The target was a PLD phosphodiesterase domain-containing protein from the FCB group, or possibly one domain of it: MKISNASFLGVGIKPVFDGEYYPTIIQLIRSADHQCYCSIFIIDHNLKNDADLLVDQILIELANAKWRGVDVKLLIGGSRDNAQIRKTAILAAERAKKLALDYRLASASKNNSNHSKLVIVDNYVLTGSHNWSRGMFGEETQDSVLLENGALAVALTQYFTENWNKSEQHEYDVSL

The starting design was a minibinder of 67 residues: SLKDLNLSPDQKQRLFSTAGDVLEYLLKLADREGDKNSPAYKAFIQGAKELSEVDPDLKKKYEKYIS

Folding the sequences together gives this model.
């Protein structure tokens, strides 16, 4: 995966604008060797239209990475207080459960909803405004960046893990 | 340098704003640690200086940390 010649934090930075996100995240997950941690506010897994099939493909690629022996964790955002966001998170969790992913729902009752949009794969960080939804297809202006930086990946893994640990006894137990 | 990107002015502004989101994660970590010698705080300062060189609004935002 090529990173731009321009640098930020001593490493190459790649802008990921609009519809560039989907091919970028698919390639990133497929390249995973050791770790693939995803914290995503909205995962709109609703197989009622073609756009939702691409979201489902991201989930399938996470399952493929887990099958390869990669440490995969999926932290699904959501909101206790917003019914539409809560329903969307539950549907994504049901799909993740069927795919045997290691997943958790962020607790809305302890903090407001988790709005993180953060993907850490090995030494790569992909973060910005993209949810796993229609914005990945360029219908809206959405911006992310891709960075290859081991120290940054370690720091953001710490941030992810703190949120993951807060979520282990989530009120929305989707194992119903 | 961030100045060397072959992007339109609008695309540069979008990229710089998004790079700032990385810094906000680093600042949150540094605040939890309470240590200005932490790797997260040092990375935040480095990124803040880099963005301040390329965006006047980000320069104003980060000047309290750099001065």
């Amino acid at each position: 995966m090529k990173i731009s010649n321009a640098s930020f934090l001593g490493v190459g930075i790649k802008p990921v604008f609009d519809g560039e996100y989907y091919p970028t995240i698919i390639q990133l997950i497929r390249s995973a060797d050791h770790q693939c941690y995803c914290s995503i506010f909205i995962i709109d897994h609703n197989l009622k239209n073609d756009a939702d099939l691409l979201v489902d493909q991201i989930l399938i690629e996470l399952a493929n990475a887990k099958w390869r022996g990669v440490d995969v964790k999926l932290l699904i955002g959501g909101s206790r207080d917003n019914a539409q966001i809560r329903k969307t998170a539950i549907l994504a969790a049901e799909r993740a459960k069927k795919l045997a992913l290691d997943y958790r729902l962020a607790s809305a009752s302890k903090n407001n909803s988790n709005h993180s949009k953060l993907v850490i794969v090995d030494n790569y960080v992909l973060t910005g405004s993209h949810n796993w939804s229609r914005g990945m297809f360029g219908e809206e202006t959405q911006d992310s960046v891709l960075l290859e930086n081991g120290a940054l990946a370690v720091a953001l893994t710490q941030y992810f893990t703190e949120n993951w640990n807060k979520s282990e006894q989530h009120e929305y137990d989707v194992s119903l | 340098s961030l100045k060397d990107l072959n992007l339109s002015p609008d695309q540069k502004q979008r990229l710089f704003s998004t790079a700032g989101d990385v810094l906000e994660y680093l600042l949150k970590l540094a605040d939890r640690e309470g240590d200005k010698n932490s790797p997260a705080y040092k990375a935040f300062i480095q990124g803040a200086k880099e963005l301040s060189e390329v965006d006047p609004d980000l320069k104003k935002k980060y000047e309290k940390y750099i001065s």

Every structure and outcome here came from computation, and none from an experiment.

The site combined a stretch of target strands, including F8, I13, P15, F17, V145 and L147, with a helix bearing L152, A155, L156 and Y159. It was mostly hydrophobic, with the acidic D18, D143 and E162 also within reach.

The binder laid its first helix across this surface. Its R14 formed salt bridges with target D18 and D143, its T18, V22, Y25, L26 and L29 covered the strands and helix, and its R32 paired with target E162. The binder's opening loop and second helix closed in around target F8. Each step was made on the running best and compared with it.

## Step 1: L5->M

We began with L5->M, which ranked worse than the starting design. In the binder's opening loop, leucine had rested on target A6, whereas the longer, more flexible methionine lay against P15. The whole pose shifted, and binder L15, V22 and L23 lost their contacts with target I13, L147 and F8, respectively. The new contact apparently did not make up for that disturbance.

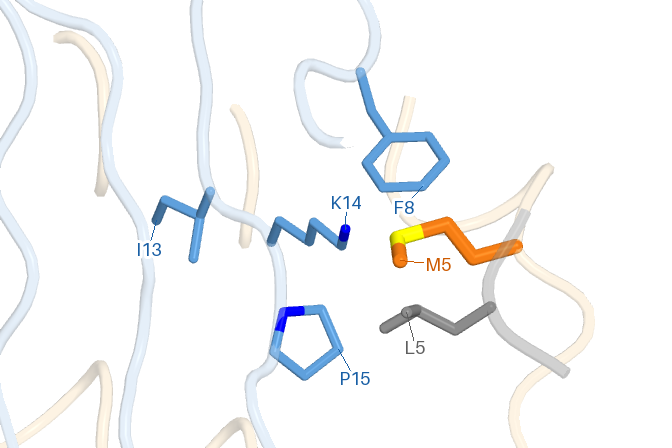
L5->M near target F8, I13, K14 and P15, with the old binder laid onto the new pose, the old side chain in gray, the new one in orange and target residues in blue. Only one of the repeated predictions is pictured each time, with dashes for its possible hydrogen bonds; the discussion ignores those that don't recur across predictions.

## Step 2: Q11->W/E33->K

Q11->W/E33->K underperformed badly in silico. In the first helix, Q11 had leaned on target F17, while E33 only grazed target Q158. The variant could not be placed with confidence, so there were no new contacts to read. Tryptophan may have been too bulky beside F17, but the charge reversal at position 33 could also have mattered.

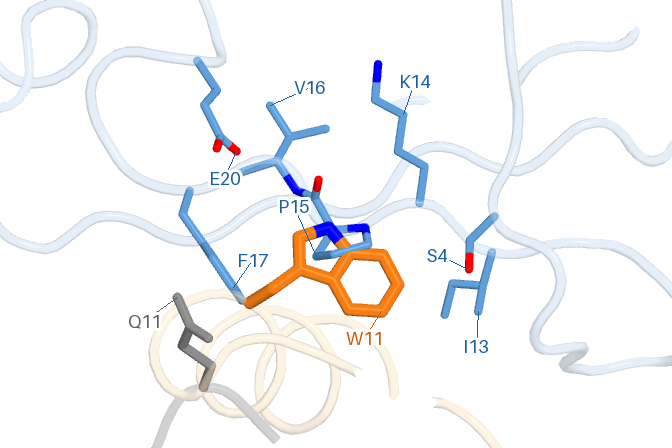
Q11->W, laid onto the earlier design's pose, near target P15, V16 and F17.

## Step 3: E33->P/L51->V

E33->P/L51->V was predicted to destabilize the complex severely, and no reliable pose emerged. E33 had little contact to lose, but proline lacks a backbone amide hydrogen and could have disrupted the first helix. In the second helix, L51 had touched target F8, which a shorter valine might not reach. Either substitution could have been responsible.

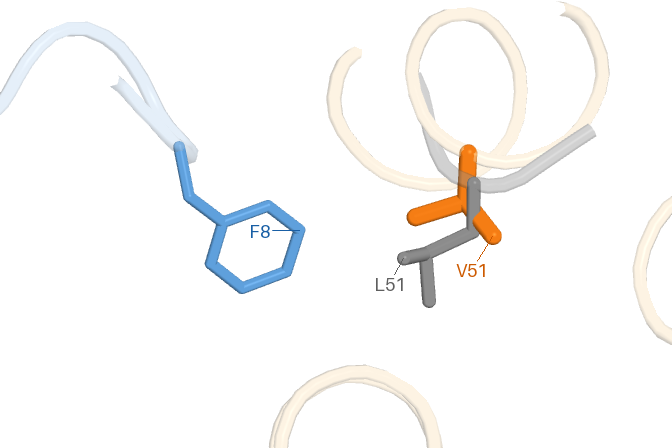
L51->V, laid onto the earlier design's pose, beside target F8.

## Step 4: L2->N/R14->W/V22->M

The triple substitution L2->N/R14->W/V22->M ranked far worse, again without a trustworthy pose. Binder L2 had lain against target F8, and V22 against target L147 and L152. Binder R14 had rested on target F17 while pairing with D18 and D143. Tryptophan cannot form those salt bridges, which made it a plausible culprit, though the polar asparagine and longer methionine altered hydrophobic contacts at the same time.

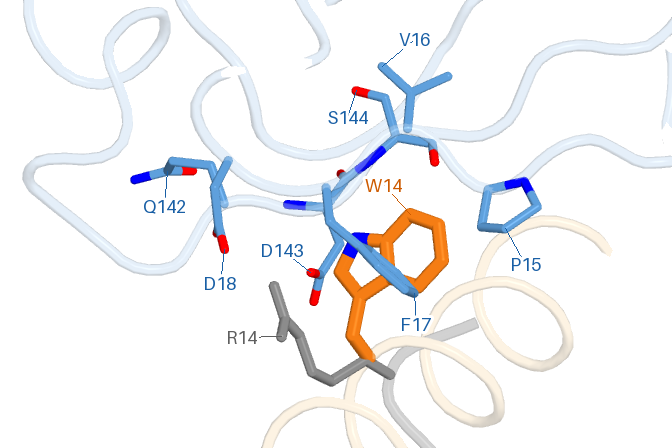
R14->W, laid onto the earlier design's pose, among target F17, D18 and D143.

## Step 5: A19->W/Y25->V

With A19->W/Y25->V, the design fell far below the running best in silico. Both positions were in the first helix. Tryptophan met target F8, as alanine had, but valine gave up the tyrosine's contacts with target T127, L156 and Y159 and touched N114 instead.

The binder's opening loop gained a backbone hydrogen bond to target S7 and contacts with P15, while binder T18, V22 and L23 lost target D143, L152 and F8, respectively. Adding bulk at one position and removing it at another may have unseated the helix.

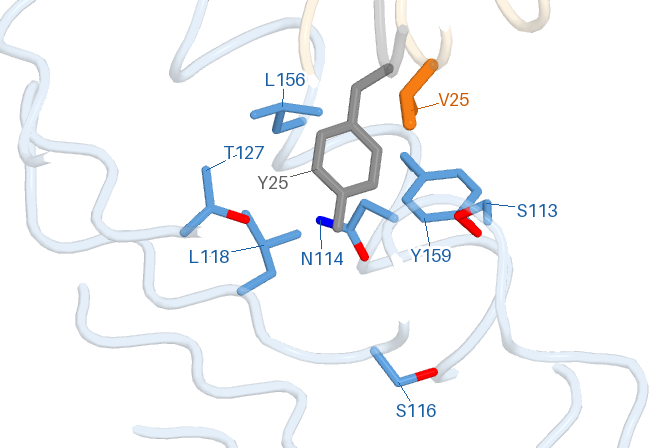
Y25->V, with target N114, T127, L156 and Y159.

## Step 6: S1->F

On its own, S1->F was predicted to destabilize the complex greatly. The binder's terminal serine had only brushed target A6 and S7, yet the phenylalanine variant had no dependable pose. Those faint contacts did not explain so large an effect.

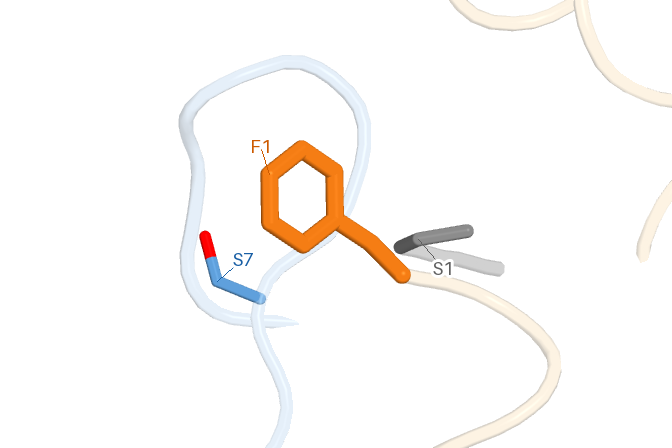
S1->F beside target S7.

## Step 7: A19->M/Y25->L/A48->L

A19->M/Y25->L/A48->L outperformed the starting design in silico and became the running best. Methionine kept the contact with target F8 and extended to I13. Leucine at position 25 let go of target T127 but held L156 and Y159. Position 48, in the second helix, had no consistent target contact before or after.

The gain came even though binder L2, T18 and V22 lost target F8, D143 and L147, respectively. Compared with the tryptophan and valine of step 5, these medium-sized hydrophobic side chains may have fitted the surface better, although no single substitution could take the credit.

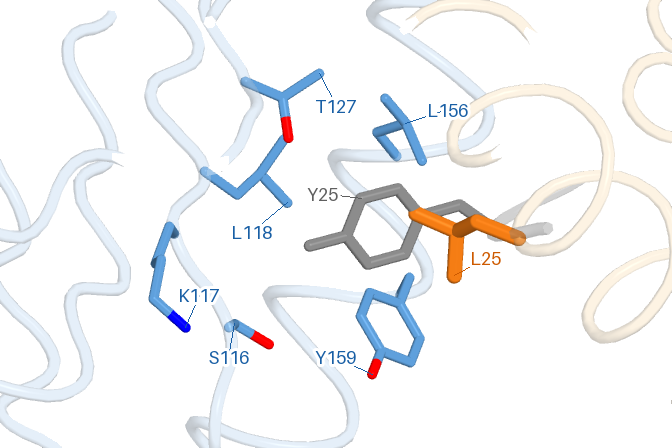
Y25->L, with target T127, L156 and Y159.

## Step 8: L7->H/E50->A

Next came L7->H/E50->A, which ranked better and was carried forward. In the opening loop, histidine lay against target P15 just as leucine had. In the second helix, E50 had touched target F8 and hydrogen-bonded to the backbone of L9, whereas alanine only skimmed L9. Binder V22 regained target L147.

So the design improved while losing a hydrogen bond. Perhaps holding a charged glutamate against a hydrophobic patch had cost more than that bond returned, but the histidine could also have contributed.

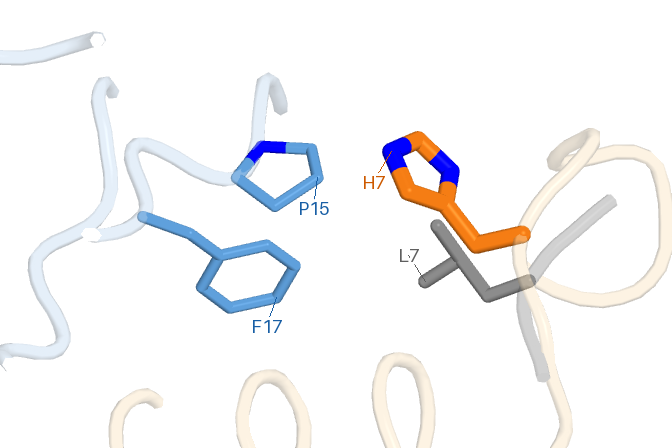
L7->H beside target P15 and F17.

## Step 9: V22->N

V22->N ranked far worse than the running best and left the binder's placement uncertain. Valine, in the middle of the first helix's binding face, had sat against target L147. Asparagine is similar in size but polar, and a leucine side chain offers its amide no hydrogen-bonding partner. This lone substitution suggested that position 22 needed to stay hydrophobic.

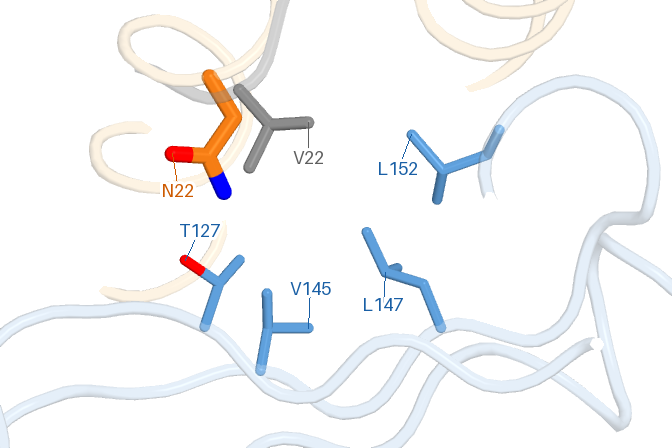
V22->N, laid onto the earlier design's pose, near target V145, L147 and L152.

## Step 10: Q11->Y/L25->Y

A large destabilization was predicted for Q11->Y/L25->Y, which yielded no credible pose. Binder Q11 had been touching target F17, and L25 target Y159. Tyrosine at position 25 had been compatible with a pose in the starting design, so some suspicion fell on position 11, where an aromatic ring had also accompanied the drop in step 2. Neither step tested that position alone, however.

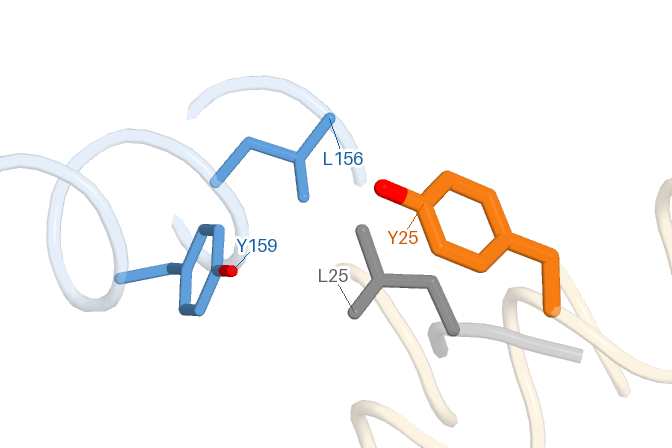
L25->Y, laid onto the earlier design's pose, beside target L156 and Y159.

## Step 11: A43->I

The single substitution A43->I underperformed in silico. In the second helix, alanine had nestled against target A151 and L152. Isoleucine kept both and added L9, and binder M19 gained target F8. But binder P39 lost target V154 and A155, and binder L2 lost target I13. The larger side chain may have acted as a wedge where the helices were already close.

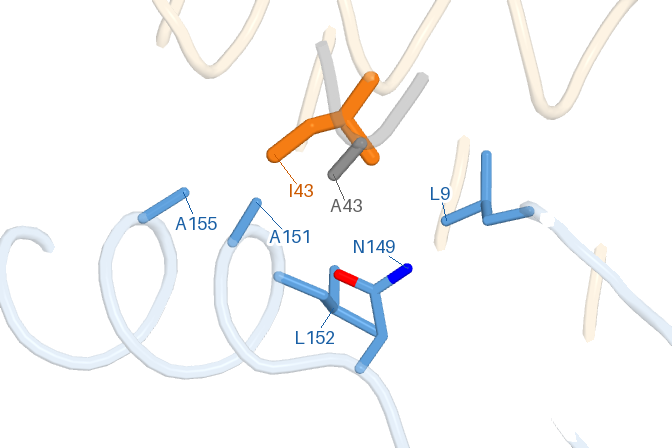
A43->I among target L9, A151, L152 and A155.

## Step 12: G47->I

G47->I was predicted to stabilize the complex, and it joined the running best. One helical turn beyond position 43, glycine had made no lasting contact, while isoleucine reached target V11 and L152. Binder M19 traded target I13 for V145 and L147, and binder A50 came against target F8.

Here isoleucine seemed to fill an empty hydrophobic space, and replacing a flexible glycine may also have steadied the helix. The same side chain thus had opposite effects a turn apart, probably because of the room available.

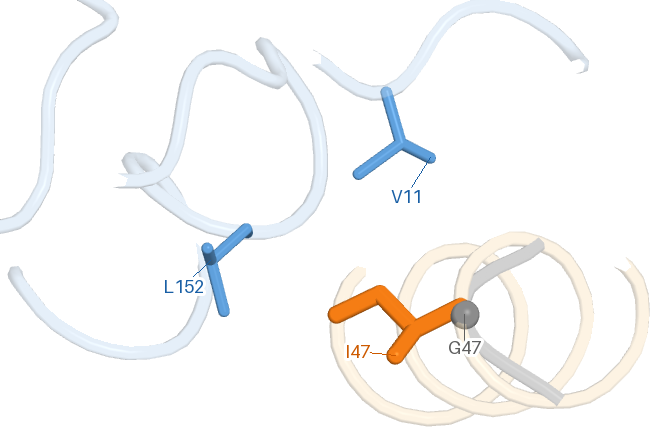
G47->I beside target V11 and L152.

## Step 13: L29->N/R32->E

L29->N/R32->E ranked worse than the running best. Toward the end of the first helix, leucine had lain on target Y159, which asparagine scarcely reached. Arginine had formed a salt bridge with target E162, and glutamate, sharing that residue's negative charge, made no regular contact. Both losses plausibly contributed, though their shares were unknown.

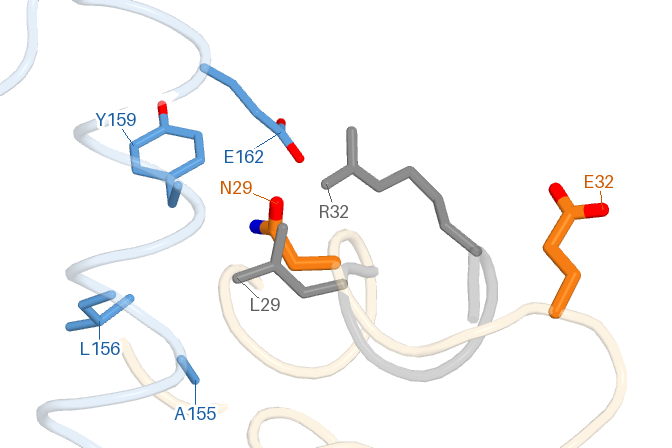
L29->N/R32->E near target A155, L156, Y159 and E162.

## Step 14: P56->E

P56->E ranked about the same and was not kept. Neither residue at this position in the third helix engaged the target consistently, which fitted the lack of effect.

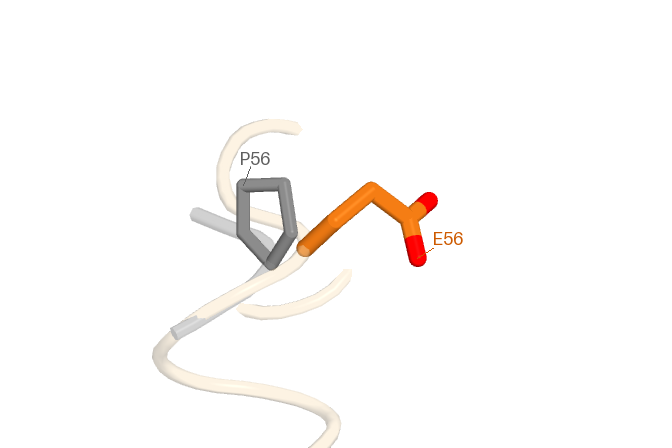
P56->E, with no target residue close enough to be drawn.

## Step 15: I66->T

I66->T left the predicted stability essentially unchanged, and the running best stood. This position, also in the third helix, made no sustained target contact with either a hydrophobic or a polar side chain.

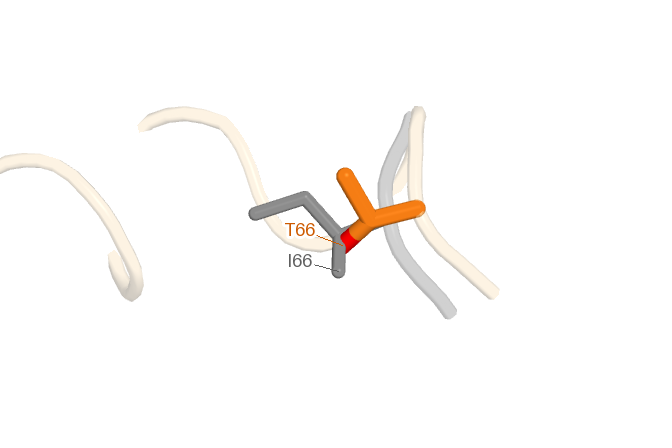
I66->T, with no target residue near enough to be shown.

## The design and its target

The overall best came from step 12 and carried L7->H/A19->M/Y25->L/G47->I/A48->L/E50->A. It ranked far better than the start, with a confidently predicted interface.

Its sequence was: SLKDLNHSPDQKQRLFSTMGDVLELLLKLADREGDKNSPAYKAFIQILKALSEVDPDLKKKYEKYIS

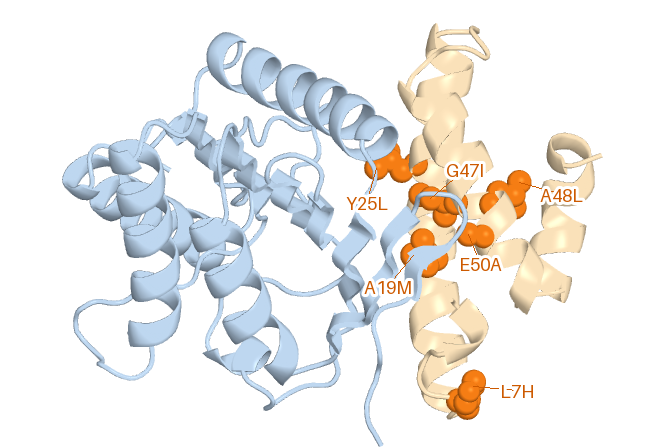
The whole final complex, with the target in pale blue, the binder in pale orange and the side chains that differ from the start as orange spheres.

The predictions favored a first helix with a hydrophobic face of moderate bulk: binder M19 and V22 at target L147, L26 at target L152, and L25 and L29 at target Y159. On either side, binder R14 paired with target D18 and D143, and R32 with target E162. The arginines were only replaced alongside other residues, so their individual worth remained an inference.

In the second helix, the predictions favored a small alanine at position 43, against target A151 and L152, and a larger isoleucine at 47, reaching target V11 and L152. Alanine at 50, beside target F8, was favored as part of a pair.

They argued against a polar side chain at binder position 22, extra bulk at 43, phenylalanine at 1 and methionine at 5. More tentatively, they disfavored aromatic rings at 11 and the loss of either arginine. Above all, they favored filling the target's open hydrophobic space without crowding the places that already fitted.